# Designing a minibinder for a phasin family protein

A tryptophan lies amid the largely nonpolar, helical site studied here, on a phasin family protein from an Anaerolineae bacterium. Nobody measured binding: every structure and outcome below is a computer prediction.

Target: MNAFNRYVEVGQAWFDTQVKVGQSWFESLKAVEFTNLAPMWDKTIDAYQASLQSTLDAEVAGTKIWFEEVYAVENLPQPAVDVVKQMQAATEKVTETQQTFADNWVTLLRKVDLKELPLAGIELELPKKAAPKAAKKAA

Starting binder: NISIKKIIKSFNTFRQIFRIIISSKLKGKGKKAIKKVIKLIEEVIEDDDDDDDVLDTFVITAAIALLKLL

Computed backbone of the complex, before any changes:
Amino acid sequence: MNAFNRYVEVGQAWFDTQVKVGQSWFESLKAVEFTNLAPMWDKTIDAYQASLQSTLDAEVAGTKIWFEEVYAVENLPQPAVDVVKQMQAATEKVTETQQTFADNWVTLLRKVDLKELPLAGIELELPKKAAPKAAKKAA
Amino acid sequence: NISIKKIIKSFNTFRQIFRIIISSKLKGKGKKAIKKVIKLIEEVIEDDDDDDDVLDTFVITAAIALLKLL
């Protein structure tokens, strides 16, 4: 019932997941020798994907709470109900598009072959990317 | 009485606050995030003198809960 506690739980679950993803990523890199770039890249993309998915999931969960609270308003006029339903449907479409884009983007990133690219190629050509910047893209 | 314009504005403000707090937690820039969130709340509350306390409450509740991350 308490919307405040539900939003706190969404934020906490998101943060706990980011910590676990970071810890798992760090442990994965410790197990990989620095001469094995392909496994390191694959583990970095795994962490990026998990972080990105958790952020999308948190936004969905928070949005669900907001709509549930609005629908619970007493004596909501029918025109307002109709608008809220349209807003919810539009938001679900945006979420589906975000999910598809994220899935496609991760698939493309995973195919990058670091051995075939000049050092100035992928890492210099991809602003705001890679695991250190995954948090910025999640917003 | 709840206006359709206020419903849309409140939802958009809620989404902005959510994204600001998440982004700021990842960047470690909580102080700037708090200022931005307060400004967004003020803009929602000051839309008209005739406040819709219910929608304002929804935005404020979400903001305070999520600010606990910072």

The 70-residue binder meets the target with helices 1 and 3. Each trial swaps one or two binder residues in the template, the best design so far.

## Trial 1: phenylalanine 58 to methionine, alanine 62 to isoleucine

Problem: What do methionine 58 and isoleucine 62 do in helix 3?

Solution: They are predicted to impair binding severely, leaving no reliable pose. In the template, Phe58 rests on target Glu69, Val70 and Val73, and Ala62 on target Tyr7. Isoleucine may crowd that tyrosine, but neither swap is tested alone.

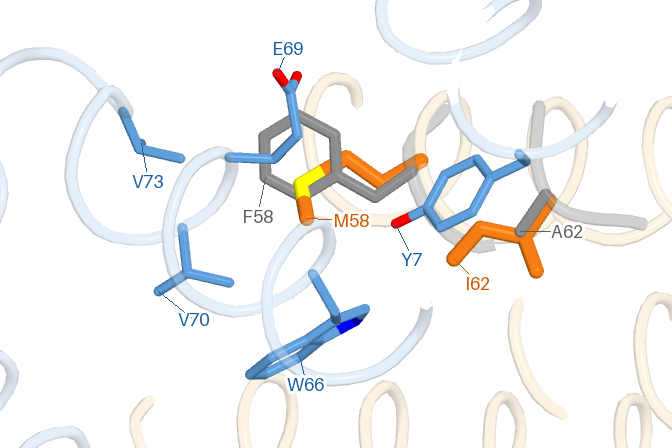
Phenylalanine 58 to methionine and alanine 62 to isoleucine (old side chains gray, new orange), with target Tyr7, Glu69 and Val70 in blue. Here and below, any dashes link polar atoms that lie close in one sampled model; some don't hold up in repeat predictions, and the text doesn't count them.

## Trial 2: isoleucine 22 to leucine, phenylalanine 58 to serine

Problem: How does leucine 22 fare alongside serine 58?

Solution: Predicted affinity is essentially unchanged, so the template stays. Leu22 keeps isoleucine's contact with target Trp14. Ser58 gives up the ring's packing and only grazes target Trp66, while binder Arg15 gains a hydrogen bond to target Thr63. The ring at 58 appears dispensable.

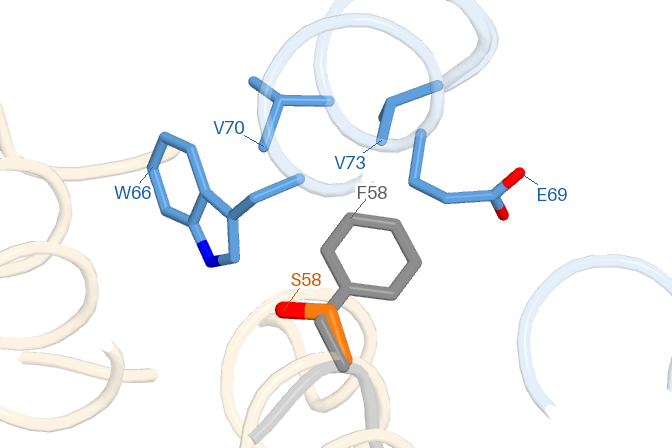
Phenylalanine 58 to serine, near target Trp66, Glu69, Val70 and Val73.

## Trial 3: phenylalanine 58 to aspartate

Problem: What happens with aspartate at 58?

Solution: This variant is predicted to bind far more weakly and has no dependable pose. Since serine is tolerated, charge is a likelier cause than lost bulk: aspartate would sit beside the target's acidic Glu69 and nonpolar valines.

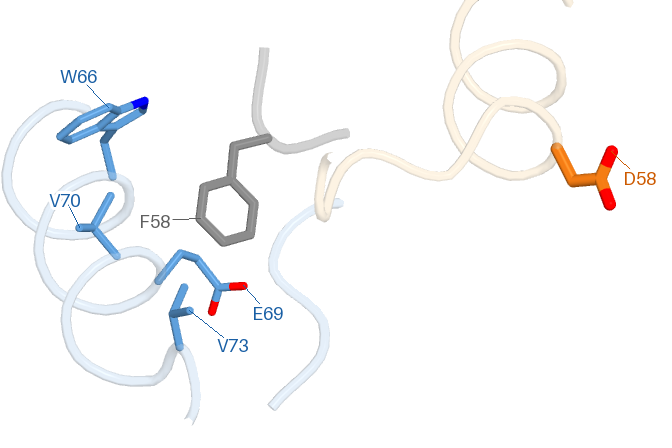
Phenylalanine 58 to aspartate, overlaid on the template's pose near target Glu69, Val70 and Val73.

## Trial 4: phenylalanine 11 to tyrosine

Problem: What does a hydroxyl on ring 11 in helix 1 change?

Solution: The swap is predicted to improve binding, and Tyr11 enters the template. The ring still packs against target Thr63, Trp66, Phe67 and Met87, while its contact with Thr91 becomes a hydrogen bond, the probable source of the gain. Binder Arg15 also bonds to target Thr63, and binder Ile7 leaves target Ala80.

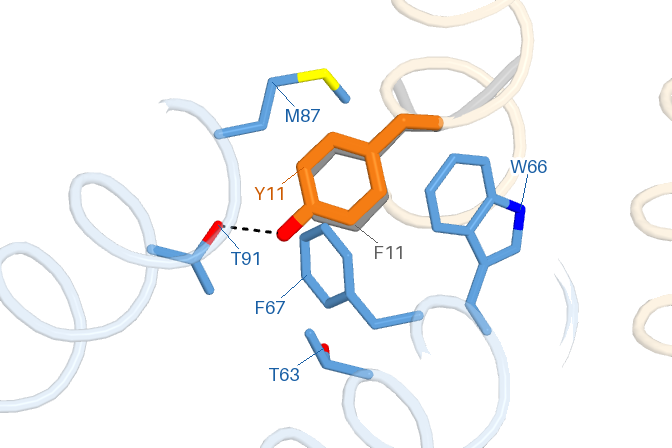
Phenylalanine 11 to tyrosine, among target Thr63, Trp66, Phe67, Met87 and Thr91.

## Trial 5: isoleucine 2 to proline, lysine 25 to methionine

Problem: What follows from proline 2 with methionine 25?

Solution: Predicted affinity is much lower, and the binder's placement becomes uncertain. Ile2, in a loop, only brushes target Val73 and Leu76, whereas Lys25 lies along target Trp14 and Phe15. Losing lysine's charge beside these rings could matter, as could proline's rigid backbone.

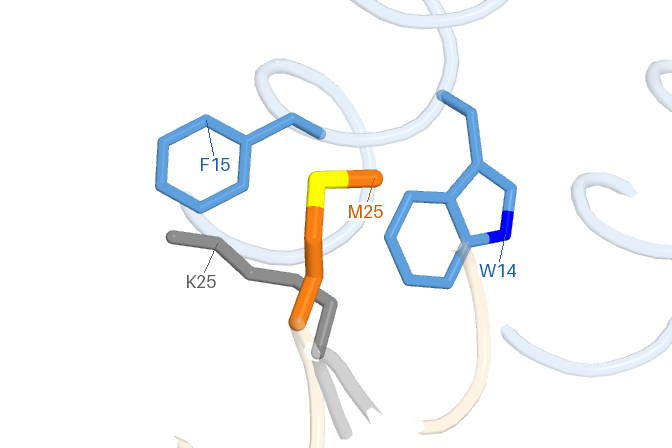
Lysine 25 to methionine, beside target Trp14 and Phe15.

## Trial 6: lysine 36 to glutamate

Problem: Does reversing the charge at 36 in helix 2 matter?

Solution: Predicted binding holds about level, and the template stands. Neither side chain makes lasting contact with the target, which probably explains the indifference.

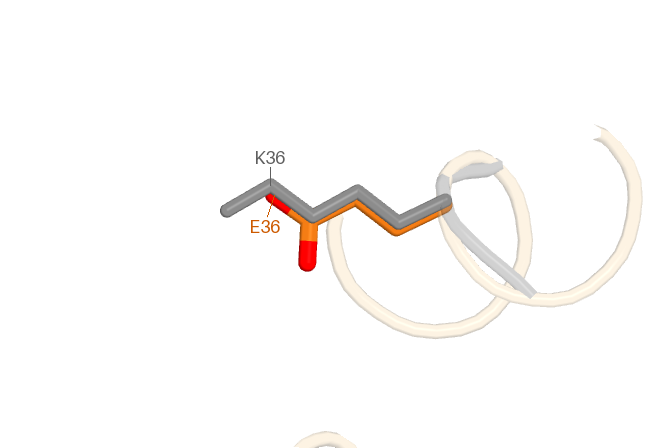
Lysine 36 to glutamate, with no target residue near enough to draw.

## Trial 7: tyrosine 11 to tryptophan, arginine 15 to valine

Problem: How does helix 1 respond to tryptophan 11 and valine 15?

Solution: The pair is predicted to impair binding greatly, and the binder docks differently. Trp11 leaves tyrosine's pocket for target Trp25, Ala47 and Tyr48. Val15 loses arginine's hydrogen bond to target Thr63 and finds no steady partner. The larger ring may not fit, though either swap could be responsible.

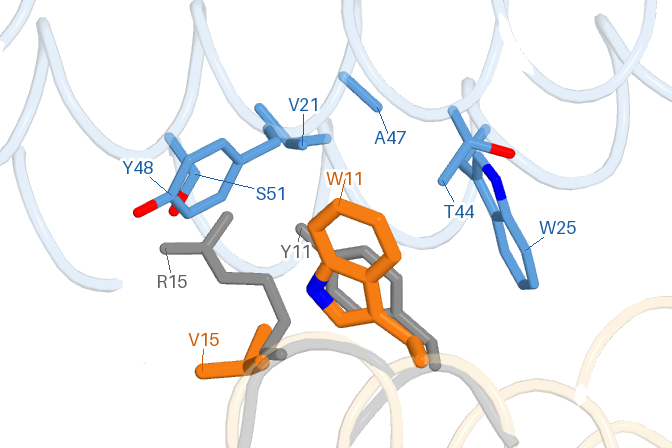
Tyrosine 11 to tryptophan and arginine 15 to valine, with the old binder overlaid on the new pose near target Trp25, Ala47 and Tyr48.

## Trial 8: leucine 69 to arginine

Problem: What does arginine do at 69, near the end of helix 3?

Solution: The binder is predicted to bind much more weakly, with no trustworthy pose. Leu69 covers target Gly11 and Trp14, a nonpolar patch that probably cannot accommodate a long, charged side chain.

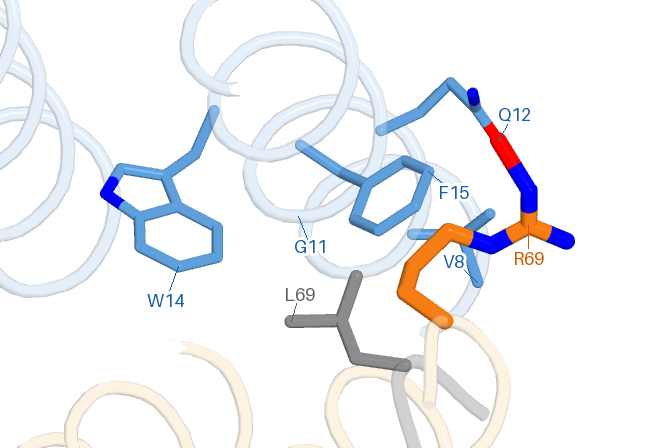
Leucine 69 to arginine, near target Gly11, Trp14 and Phe15.

## Trial 9: phenylalanine 58 to isoleucine, alanine 65 to glycine

Problem: What comes of isoleucine 58 with glycine 65?

Solution: Predicted affinity is higher, and both swaps join Tyr11 in the template. Ile58 keeps target Glu69 and Val70 and trades Val73 for Trp66. Gly65 merely skims target Phe4, Tyr7 and Val8, where alanine packed. Binder Val54 now meets target Val73, and binder Leu66 meets Tyr7. Smaller residues may let helix 3 settle closer, but the credit cannot be divided.

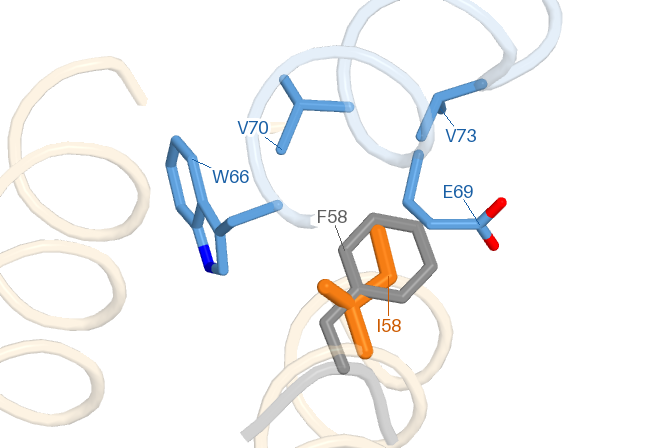
Phenylalanine 58 to isoleucine, near target Trp66, Glu69, Val70 and Val73.

## Trial 10: isoleucine 7 to leucine, alanine 62 to histidine

Problem: How do leucine 7 and histidine 62 affect the design?

Solution: Predicted affinity is far lower, and no convincing pose emerges. Binder Ile7 normally touches target Val84 and Met87, and Ala62 touches target Tyr7. As in trial 1, a larger residue at 62 may crowd the tyrosine, although leucine's different branching could contribute.

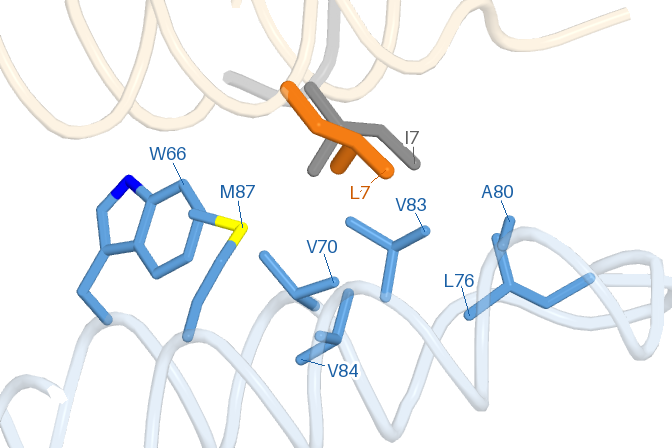
Isoleucine 7 to leucine, near target Val83, Val84 and Met87.

## Trial 11: phenylalanine 14 to leucine, lysine 25 to tryptophan

Problem: What results from leucine 14 and tryptophan 25?

Solution: Together they are predicted to impair binding sharply, leaving the pose unresolved. Binder Phe14 nestles among target Tyr7, Gly62, Thr63 and Trp66, a space leucine may underfill. Tryptophan may also be too bulky for lysine's place against target Trp14 and Phe15.

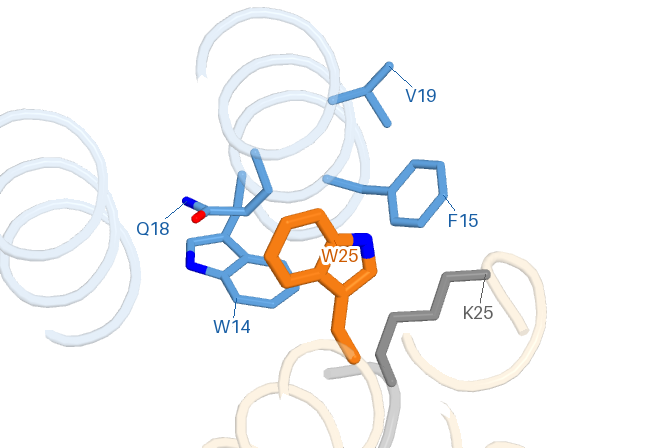
Lysine 25 to tryptophan, beside target Trp14 and Phe15.

## Trial 12: arginine 15 to glutamate, lysine 68 to alanine

Problem: What is the effect of glutamate 15 with alanine 68?

Solution: This design is predicted to bind more weakly. Glu15 still hydrogen-bonds to target Thr63, but puts a like charge beside Glu59, where arginine made a salt bridge. Ala68 loses lysine's packing on target Phe4 and scarcely reaches Val8. Binder Phe18 also leaves target Val10. Both swaps plausibly contribute.

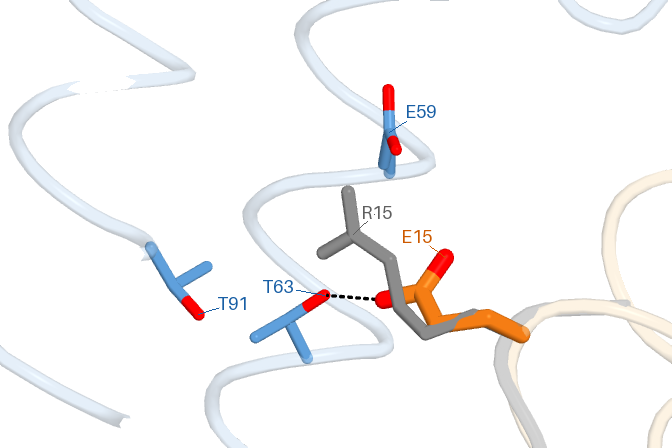
Arginine 15 to glutamate, near target Glu59, Thr63 and Thr91.

## Trial 13: arginine 19 to asparagine, lysine 25 to asparagine

Problem: How does helix 1 fare with asparagine at 19 and 25?

Solution: Predicted affinity is much lower. Asn19 loses arginine's salt bridge to target Glu59. Asn25 keeps target Trp14 but not Phe15, and hydrogen-bonds to target Lys133 and Lys137. Binder Phe18 slips off target Val10, and Leu69 off Trp14 and Phe15. The new bonds apparently cannot offset these losses.

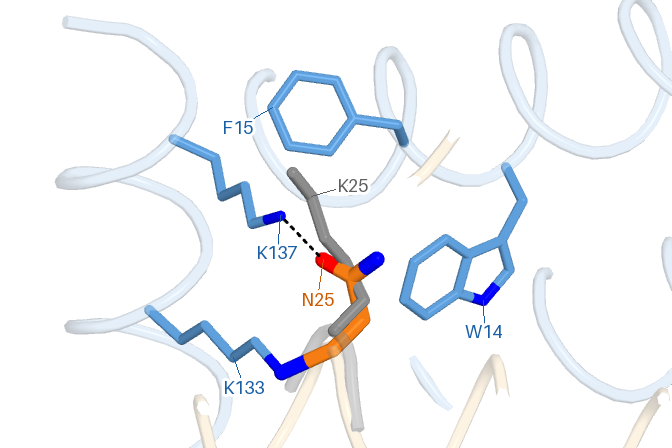
Lysine 25 to asparagine, with target Trp14, Phe15, Lys133 and Lys137.

## Trial 14: tyrosine 11 to leucine, valine 54 to leucine

Problem: What does leucine do at both 11 and 54?

Solution: The swaps are predicted to impair binding heavily, and no pose is credible. Leucine lacks the ring that fills the pocket at 11 and the hydroxyl that reaches target Thr91. That seems the likelier cause, though enlarging Val54 against target Val73 may add to it.

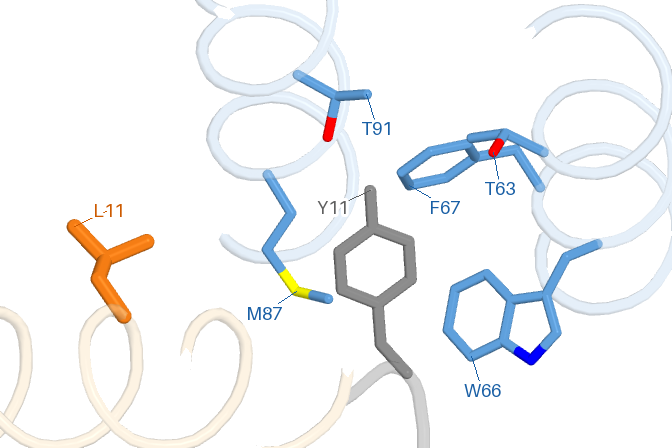
Tyrosine 11 to leucine, overlaid on the template's pose among target Trp66, Phe67, Met87 and Thr91.

## Trial 15: isoleucine 22 to glutamate

Problem: What happens when position 22 becomes glutamate?

Solution: The variant is predicted to bind far more weakly. Glu22 still touches target Trp14 but brings negative charge near Glu59, and binder Arg15 and Arg19 both lose their salt bridges to that residue. Repulsion probably outweighs a new contact between binder Ile8 and target Val83.

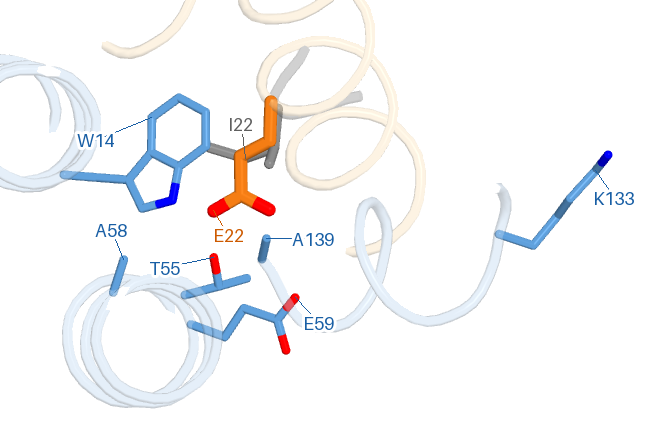
Isoleucine 22 to glutamate, near target Trp14 and Glu59.

## Trial 16: arginine 15 to leucine, alanine 62 to serine

Problem: How do leucine 15 and serine 62 compare with the template?

Solution: Predicted affinity is lower. Leu15 only grazes target Glu59 and Thr63, forfeiting the salt bridge and hydrogen bond. Ser62 stays against target Tyr7, and binder Ile8 gains target Val83. The contacts point toward the missing arginine, without isolating it.

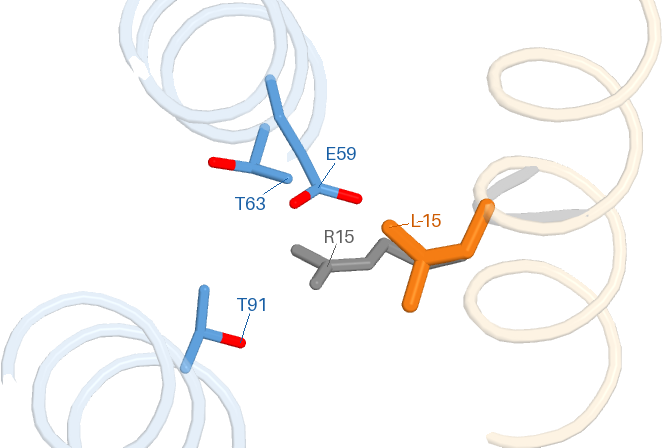
Arginine 15 to leucine, near target Glu59, Thr63 and Thr91.

## Trial 17: isoleucine 2 to leucine, phenylalanine 18 to tyrosine

Problem: What do leucine 2 and tyrosine 18 bring?

Solution: They are predicted to impair binding markedly. Leu2 keeps isoleucine's contact with target Leu76. Tyr18 still packs on target Ala58 and Glu59 and hydrogen-bonds to their backbone, but loses Val10; binder Ile8 gains target Val83. The hydroxyl may displace the ring, though the contacts hardly explain so large a drop.

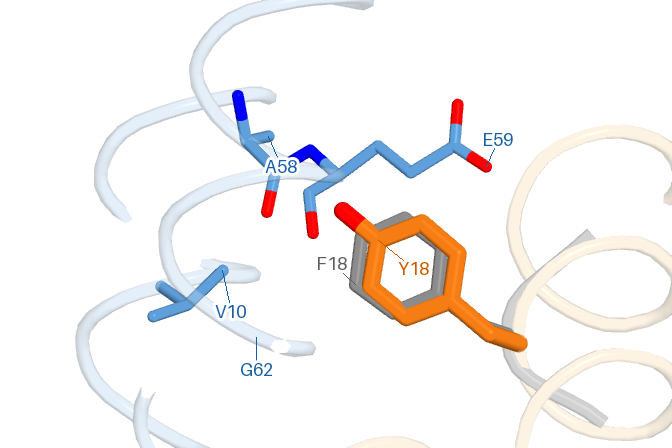
Phenylalanine 18 to tyrosine, among target Val10, Ala58, Glu59 and Gly62.

## What this target wants

The best design comes from trial 9 and carries Tyr11, Ile58 and Gly65. It is predicted to bind far more tightly than the starting binder, with a confidently modelled interface.

Final binder: NISIKKIIKSYNTFRQIFRIIISSKLKGKGKKAIKKVIKLIEEVIEDDDDDDDVLDTIVITAAIGLLKLL

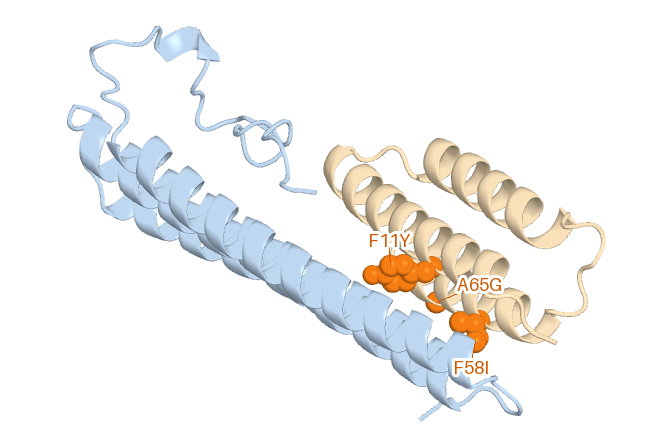
The final complex, with the target pale blue, the binder pale orange and the changed side chains as orange spheres.

On binder helix 1, the predictions favor tyrosine at 11, between target Trp66 and Thr91, and keeping phenylalanine at 14 and 18. They favor arginines at 15 and 19 facing target Glu59, and isoleucine or leucine at 22 with lysine at 25 against target Trp14.

On helix 3, they favor isoleucine at 58 paired with glycine at 65, a small residue at 62 against target Tyr7, and leucine at 69.

They disfavor acidic residues near target Glu59 or Glu69, arginine at 69 and, less certainly because the swaps came in pairs, bulk at 62 or tryptophan or leucine at 11.